The starting design, an 80-residue minibinder, sat against bacterial D-aminoacyl-tRNA deacylase with its first and third helices laid over a surface made largely of loops.

Target sequence: MKVVIQRVRSANVAVDEQIVSEIGNGIVLLWGVKKGDSFEDADNIINKIGNLRIFSDDSNKMNKSIKEIEGEILLVSQFTLLANTSKGNRPSFIDAETPDLAAEMIKYCANKLSKFSTVKEGIFGANMKVSIENDGPVTIVLESENGKLQN

Starting design: GRHITPKELRPVVPYAAEFIQAQLGIDVDIREEGDYVVVRYKDKKGNPKEKRIPKEDIYRNFPENALLIAFLRALVEADQ

Co-folded model of the target and the binder:
Amino acid sequence: MKVVIQRVRSANVAVDEQIVSEIGNGIVLLWGVKKGDSFEDADNIINKIGNLRIFSDDSNKMNKSIKEIEGEILLVSQFTLLANTSKGNRPSFIDAETPDLAAEMIKYCANKLSKFSTVKEGIFGANMKVSIENDGPVTIVLESENGKLQN
Amino acid sequence: GRHITPKELRPVVPYAAEFIQAQLGIDVDIREEGDYVVVRYKDKKGNPKEKRIPKEDIYRNFPENALLIAFLRALVEADQ
Repeated sequence: MKVVIQRVRSANVAVDEQIVSEIGNGIVLLWGVKKGDSFEDADNIINKIGNLRIFSDDSNKMNKSIKEIEGEILLVSQFTLLANTSKGNRPSFIDAETPDLAAEMIKYCANKLSKFSTVKEGIFGANMKVSIENDGPVTIVLESENGKLQN
Repeated sequence: GRHITPKELRPVVPYAAEFIQAQLGIDVDIREEGDYVVVRYKDKKGNPKEKRIPKEDIYRNFPENALLIAFLRALVEADQ
């Protein structure tokens, strides 16, 4: 399971030129589901996301979690994070989970994340325009495989 | 439950083409043509294939985008 976290001042998702989801201060989650990913892999990443100290305190130090600032989450499914470019210039995505199982995993993650933050989602299986005002910038990559955080 | 609407189908079609092409590593063209969604690709022997799915069957049978995309992927994969 591979997830990119971007700290944002604002972000939104548009489909057919219509904004379907929008957040202020918080994070965008680009969430890649791999074949064989488990709910334990998701829980490892979700628990890390909830506790990461990536928001500024009154002294301009990254000491606050998303919970402490009451930040919002924009959750976007992103299978292209699983790109393998080792065999030429056309990326391989063979390890990406099937759409039905990936959609179920994304729904699970949205429900678990919603326990500590307001969660807004993209539209699974639709072309989307994702607008991201990265604040910092701050970008973090998390991976979990076989029930174990890789970083 | 709910079913995919005509408005929801429009952004799913290009996504499905990109996803299936990316995951299977083959060129796939998917477009709306009249009352059909038409899937065009080549089989493992390089022979052209065309699958025509009535939009009415999509609206009747698929509650979510992921299930439609999984179905379209399975149609293409069966010829590989």

All structures and binding effects described here were computed, not measured.

On binder helix 1, Pro11, Pro14 and Tyr15 lay along the target's Gly125–Asn127 loop, while Tyr15, Phe19 and Ala22 gathered around target Phe79. Just beyond, binder Asp27 formed a salt bridge with target Arg90. On helix 3, Asn65, Ala66 and Ile69 covered target Pro99, Phe124 and Gly125. Each design was built on, and compared with, the best so far, called the template.

The E18H/Q23L design was predicted to bind less well. Binder Glu18 had only grazed target Asn127, whereas Gln23 had hydrogen-bonded to the backbone of target Ala96. Leucine cannot make that side-chain bond, a plausible cost, but the design had no reliable pose and neither substitution was tested alone.

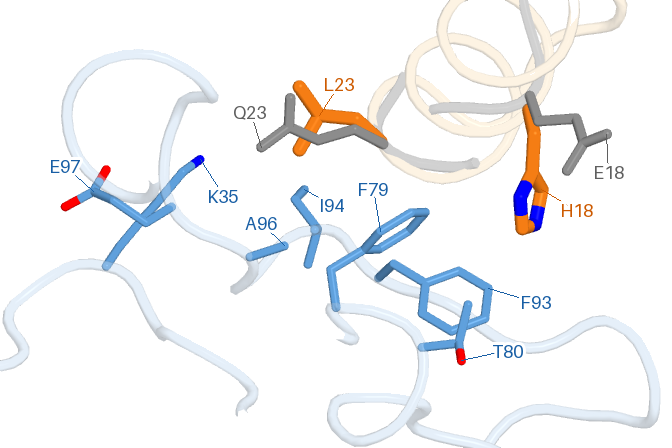
Q23L and E18H, with old side chains in gray, new ones in orange and target residues, including Phe79, Ile94 and Ala96, in blue. In every panel, a dashed line is a polar contact in that particular model; some don't hold up in repeat predictions, and the text doesn't count them.

For F19S/I69K, the computed verdict was strongly destabilizing for binding. Binder Phe19 had packed against target Phe79 and Pro99, and Ile69 against target Pro99 and Gly125. No dependable pose emerged, probably because a small polar residue and a charged one made poor replacements in this nonpolar patch.

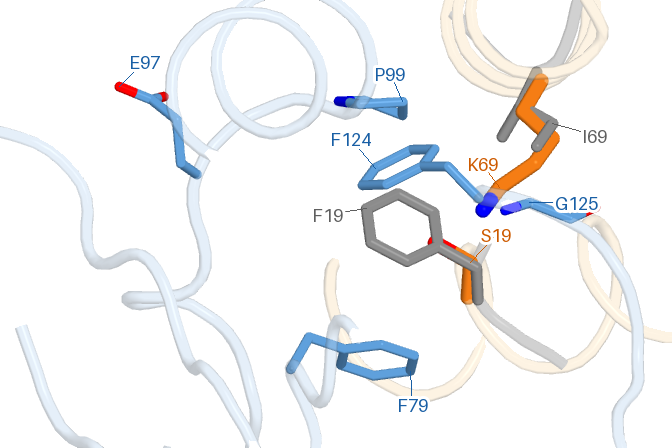
F19S and I69K laid onto the template's pose, beside target Phe79, Pro99 and Gly125.

When A22G was examined, predicted binding was enhanced. Binder Ala22 had rested on target Phe79 and Phe93; glycine instead formed a backbone-to-backbone hydrogen bond with that Phe93. Removing the methyl group seemingly let the two main chains approach. Binder Lys7 also gained a hydrogen bond to target Gln18, and the design became the template.

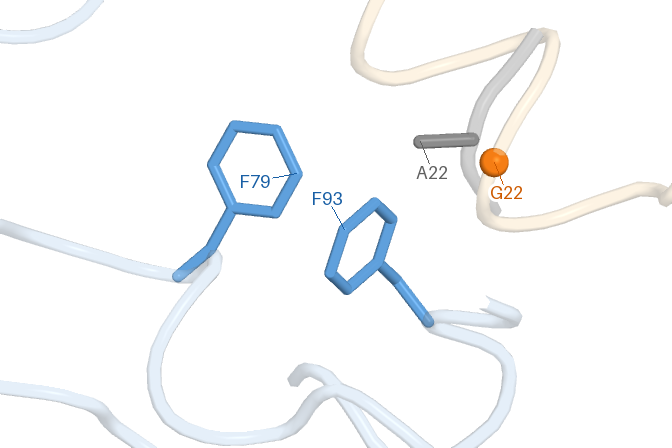
A22G with target Phe79 and Phe93.

A66Y tended to leave modelled binding alone. Tyrosine kept the alanine's contacts with target Pro99 and Phe124 and reached further, to target Asp100 and Ala103. The site apparently had room for a ring without rewarding it, and binder Ala66 was retained.

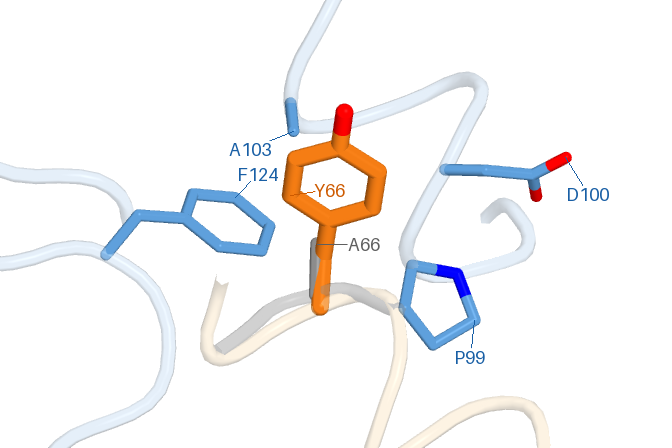
A66Y with target Pro99, Asp100, Ala103 and Phe124.

The change R10K/G22A was computed to be strongly destabilizing for binding. Binder Lys10 preserved the arginine's salt bridge with target Asp16 and also packed against it. Ala22 traded the backbone bond to target Phe93 for its former packing. That reversal probably contributed, though a cost from the lysine could not be excluded.

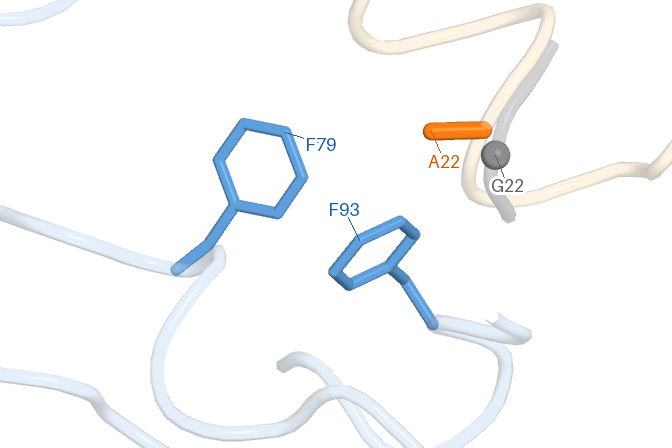
G22A with target Phe79 and Phe93.

Q23K/R73L was examined next, and predicted binding improved. Binder Lys23 kept the hydrogen bond to the backbone of target Ala96, added one to that of target Ile94 and packed against the same residue, despite lying near the positive target Lys35. Binder Arg73 had also been close to that lysine; Leu73 removed this like-charge pairing and just brushed target Pro99. Either the added contacts or the relieved repulsion could explain the gain, and both substitutions were carried forward.

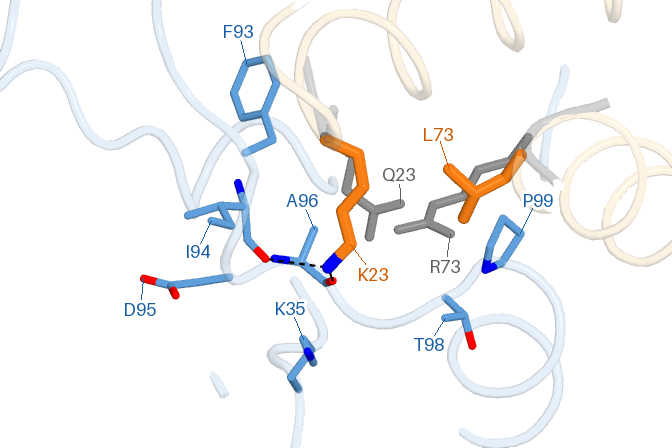
Q23K and R73L with target Lys35, Ile94, Ala96 and Pro99.

I69V/A70N left expected binding about the same. The shorter binder Val69 held target Pro99 but no longer reached target Gly125, while position 70 shifted its contact from target Asp100 to Pro99. Both substitutions may have been mild, or they may have offset each other. Neither was kept.

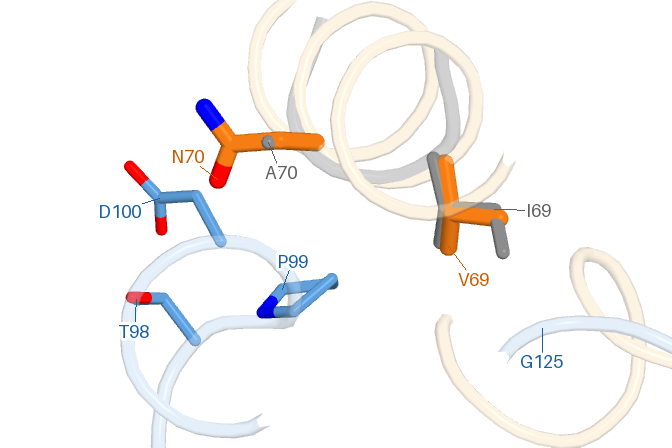
I69V and A70N with target Pro99, Asp100 and Gly125.

For V12H/G22W, the prediction was a large loss of binding. Binder Val12 had made only glancing contact with target Gly125 and Ala126, but Gly22 had bonded to the backbone of target Phe93. The design could not be placed with confidence; an indole ring at so close an approach was the likelier obstacle.

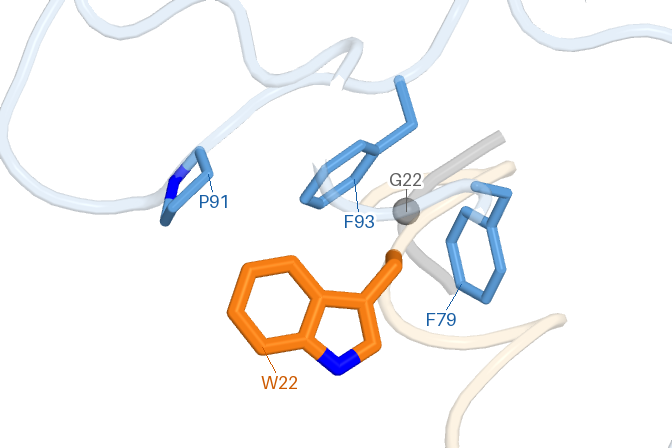
G22W with target Phe79, Pro91 and Phe93.

Examined on its own, G22A diminished predicted binding. Alanine again packed against target Phe79 and Phe93 at the expense of the backbone bond, and binder Asp27 lost its salt bridge with target Arg90. Even a methyl group appeared to hold this end of helix 1 away from the target.

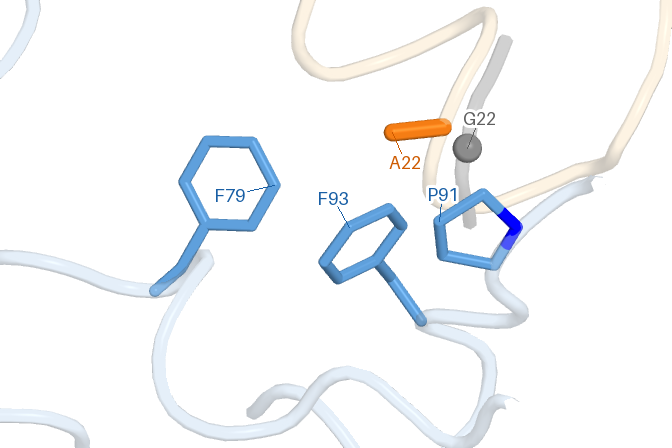
G22A with target Phe79, Pro91 and Phe93.

L73I tended to worsen modelled binding. Isoleucine packed against target Pro99, which leucine had merely skimmed, and binder Phe19 gained contact with target Ala96. These added contacts did not explain the decline, and Leu73 stayed in the template.

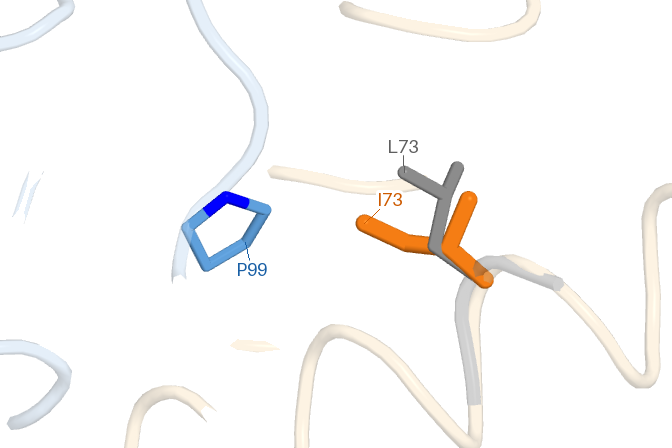
L73I with target Pro99.

The computed verdict on F19R/I69K was strongly destabilizing for binding. Two positive side chains replaced the binder's nonpolar cover over target Phe79, Pro99 and Gly125, and no credible pose was found. Burying charge there would be expected to be costly, although the two substitutions' shares remained unresolved.

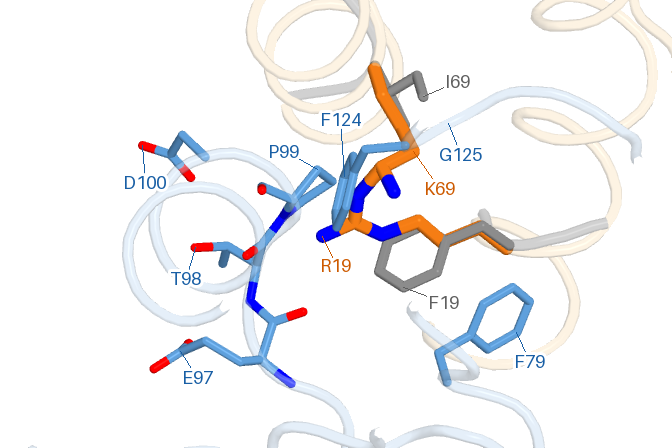
F19R and I69K laid onto the template's pose, beside target Phe79, Pro99 and Gly125.

When E32I was examined, predicted binding fell. Position 32, on the binder's first strand, made no lasting contact with the target as either glutamate or isoleucine, so the contacts offered no explanation.

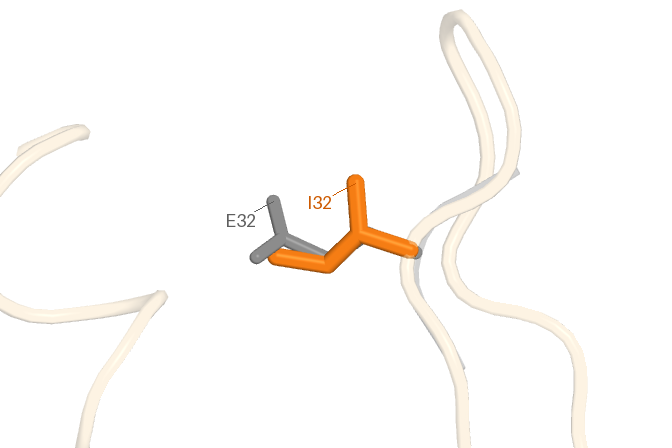
E32I, with no target residue near enough to be drawn.

Y15A/N65F greatly worsened expected binding. Binder Tyr15 had spanned target Phe79, Gly125 and Ala126, and Asn65 had hydrogen-bonded to the backbone of target Phe124. Alanine lacks the ring and phenylalanine the polar amide, so each helix probably lost an anchor, consistent with the absence of a reliable pose.

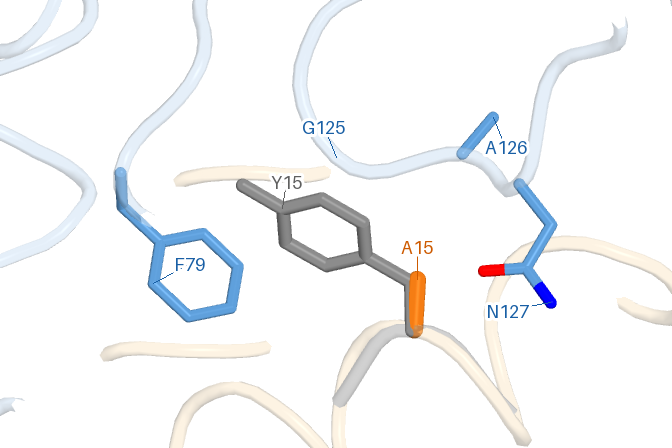
Y15A laid onto the template's pose, beside target Phe79, Gly125, Ala126 and Asn127.

The change Y15W/E64Q was predicted to be destabilizing for binding. Binder Trp15 retained the tyrosine's packing partners and added target Phe124, while the neutral Gln64 gave up the salt bridge that binder Glu64 had made with target Lys107. The lost charge pair was a plausible cause, but the larger ring may also have fitted less well.

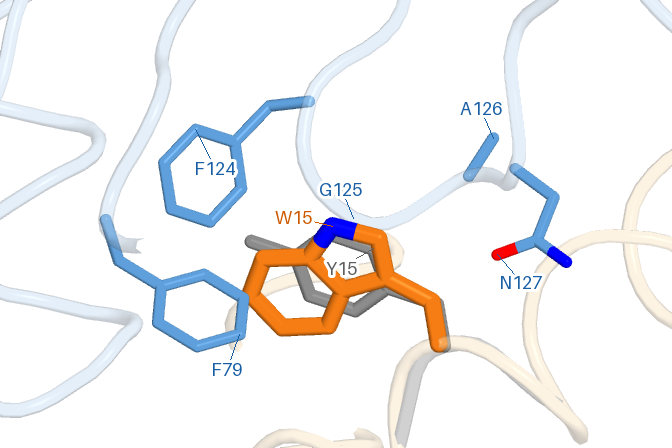
Y15W with target Phe79 and Phe124 through Asn127.

With A70T/A74R under examination, computed binding was enhanced. Binder Ala70 had simply packed against target Asp100; threonine kept that contact and added a hydrogen bond to its backbone. Binder Arg74 lightly touched target Thr98, where alanine had made no steady contact. The new bond seemed the likelier contributor, though it was not isolated, and both substitutions entered the template.

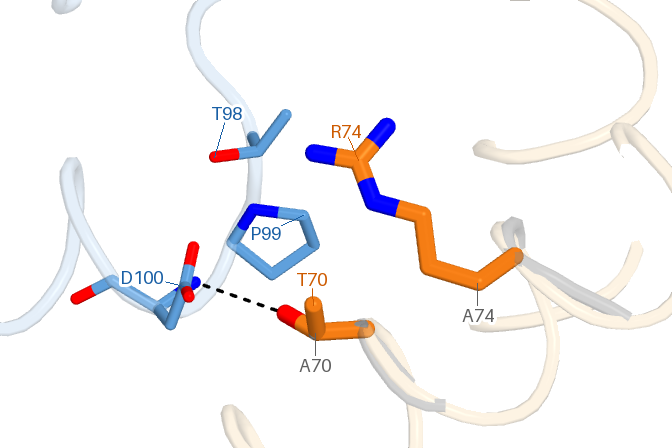
A70T and A74R with target Thr98, Pro99 and Asp100.

E18M/T70H tended to worsen predicted binding. Binder Met18 packed against target Phe79, which glutamate had scarcely reached. Binder His70 contacted target Pro99 and Asp100 and hydrogen-bonded to the latter, but the threonine's bond to the backbone was gone. That exchange may have been unfavorable, although the methionine could also have been responsible.

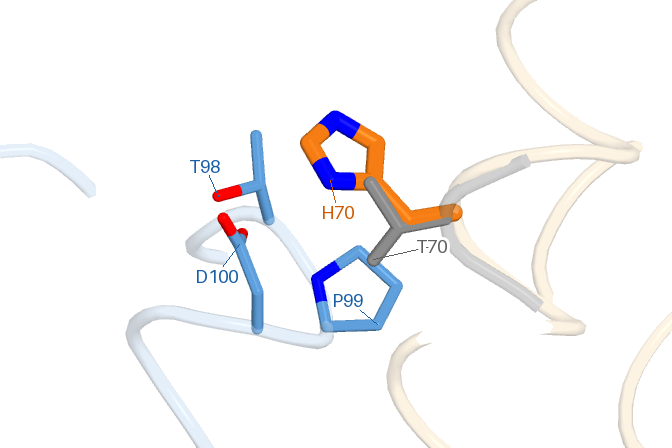
T70H with target Thr98, Pro99 and Asp100.

For Y15Q/G22V, the modelled verdict was strongly destabilizing for binding. Binder Tyr15 had lain against target Phe79, Gly125 and Ala126, with a backbone hydrogen bond to target Asn127, and Gly22 had bonded to target Phe93. No trustworthy pose remained, presumably because the design removed an aromatic surface at one site and crowded the other.

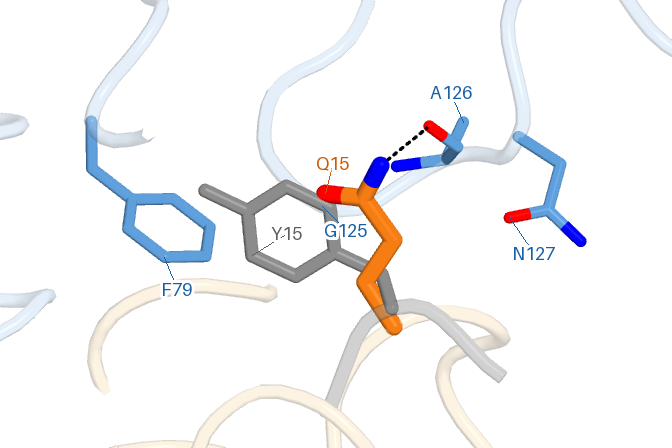
Y15Q with target Phe79, Gly125, Ala126 and Asn127.

When G22A/I69T was examined, predicted binding was diminished. Binder Ala22 once more replaced the backbone bond to target Phe93 with side-chain packing, and Thr69 kept target Pro99 but lost target Gly125. Because G22A alone had been unfavorable, the threonine's own effect was uncertain.

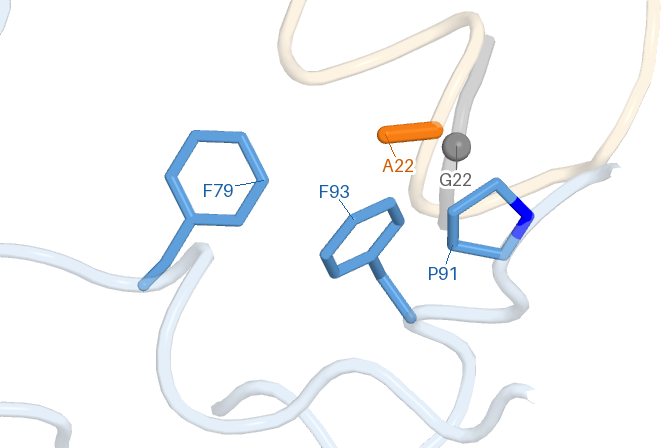
G22A beside target Phe79, Pro91 and Phe93.

The best design overall carried A22G/Q23K/A70T/R73L/A74R. It was predicted to bind far better than the start, and its interface was modelled with confidence.

Final design: GRHITPKELRPVVPYAAEFIQGKLGIDVDIREEGDYVVVRYKDKKGNPKEKRIPKEDIYRNFPENALLITFLLRLVEADQ

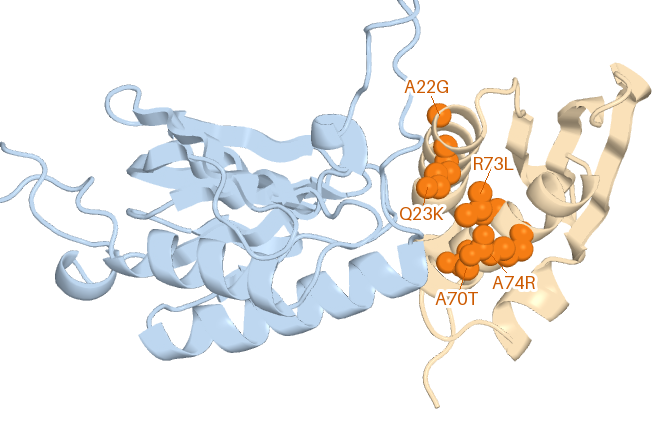
The final complex, with the target in pale blue, the binder in pale orange and side chains that differ from the start as orange spheres.

Against this target, the predictions favored a nonpolar center, with aromatic binder residues at 15 and 19 and an aliphatic one at 69 covering target Phe79, Pro99 and Gly125. The clearest single preference was for glycine at binder position 22, next to the backbone of target Phe93. Around this center, the favored design bonded to the target's backbone through Lys23, Asn65 and Thr70, and paired binder Arg10, Asp27 and Glu64 with target Asp16, Arg90 and Lys107, respectively, though none of these was tested singly. At binder position 73, leucine was preferred to isoleucine.

The predictions argued against adding a side chain at binder position 22, and against designs that put charge at 19 and 69 or removed the ring at 15. Extra packing alone, as at 66 and 73, brought no predicted gain in binding.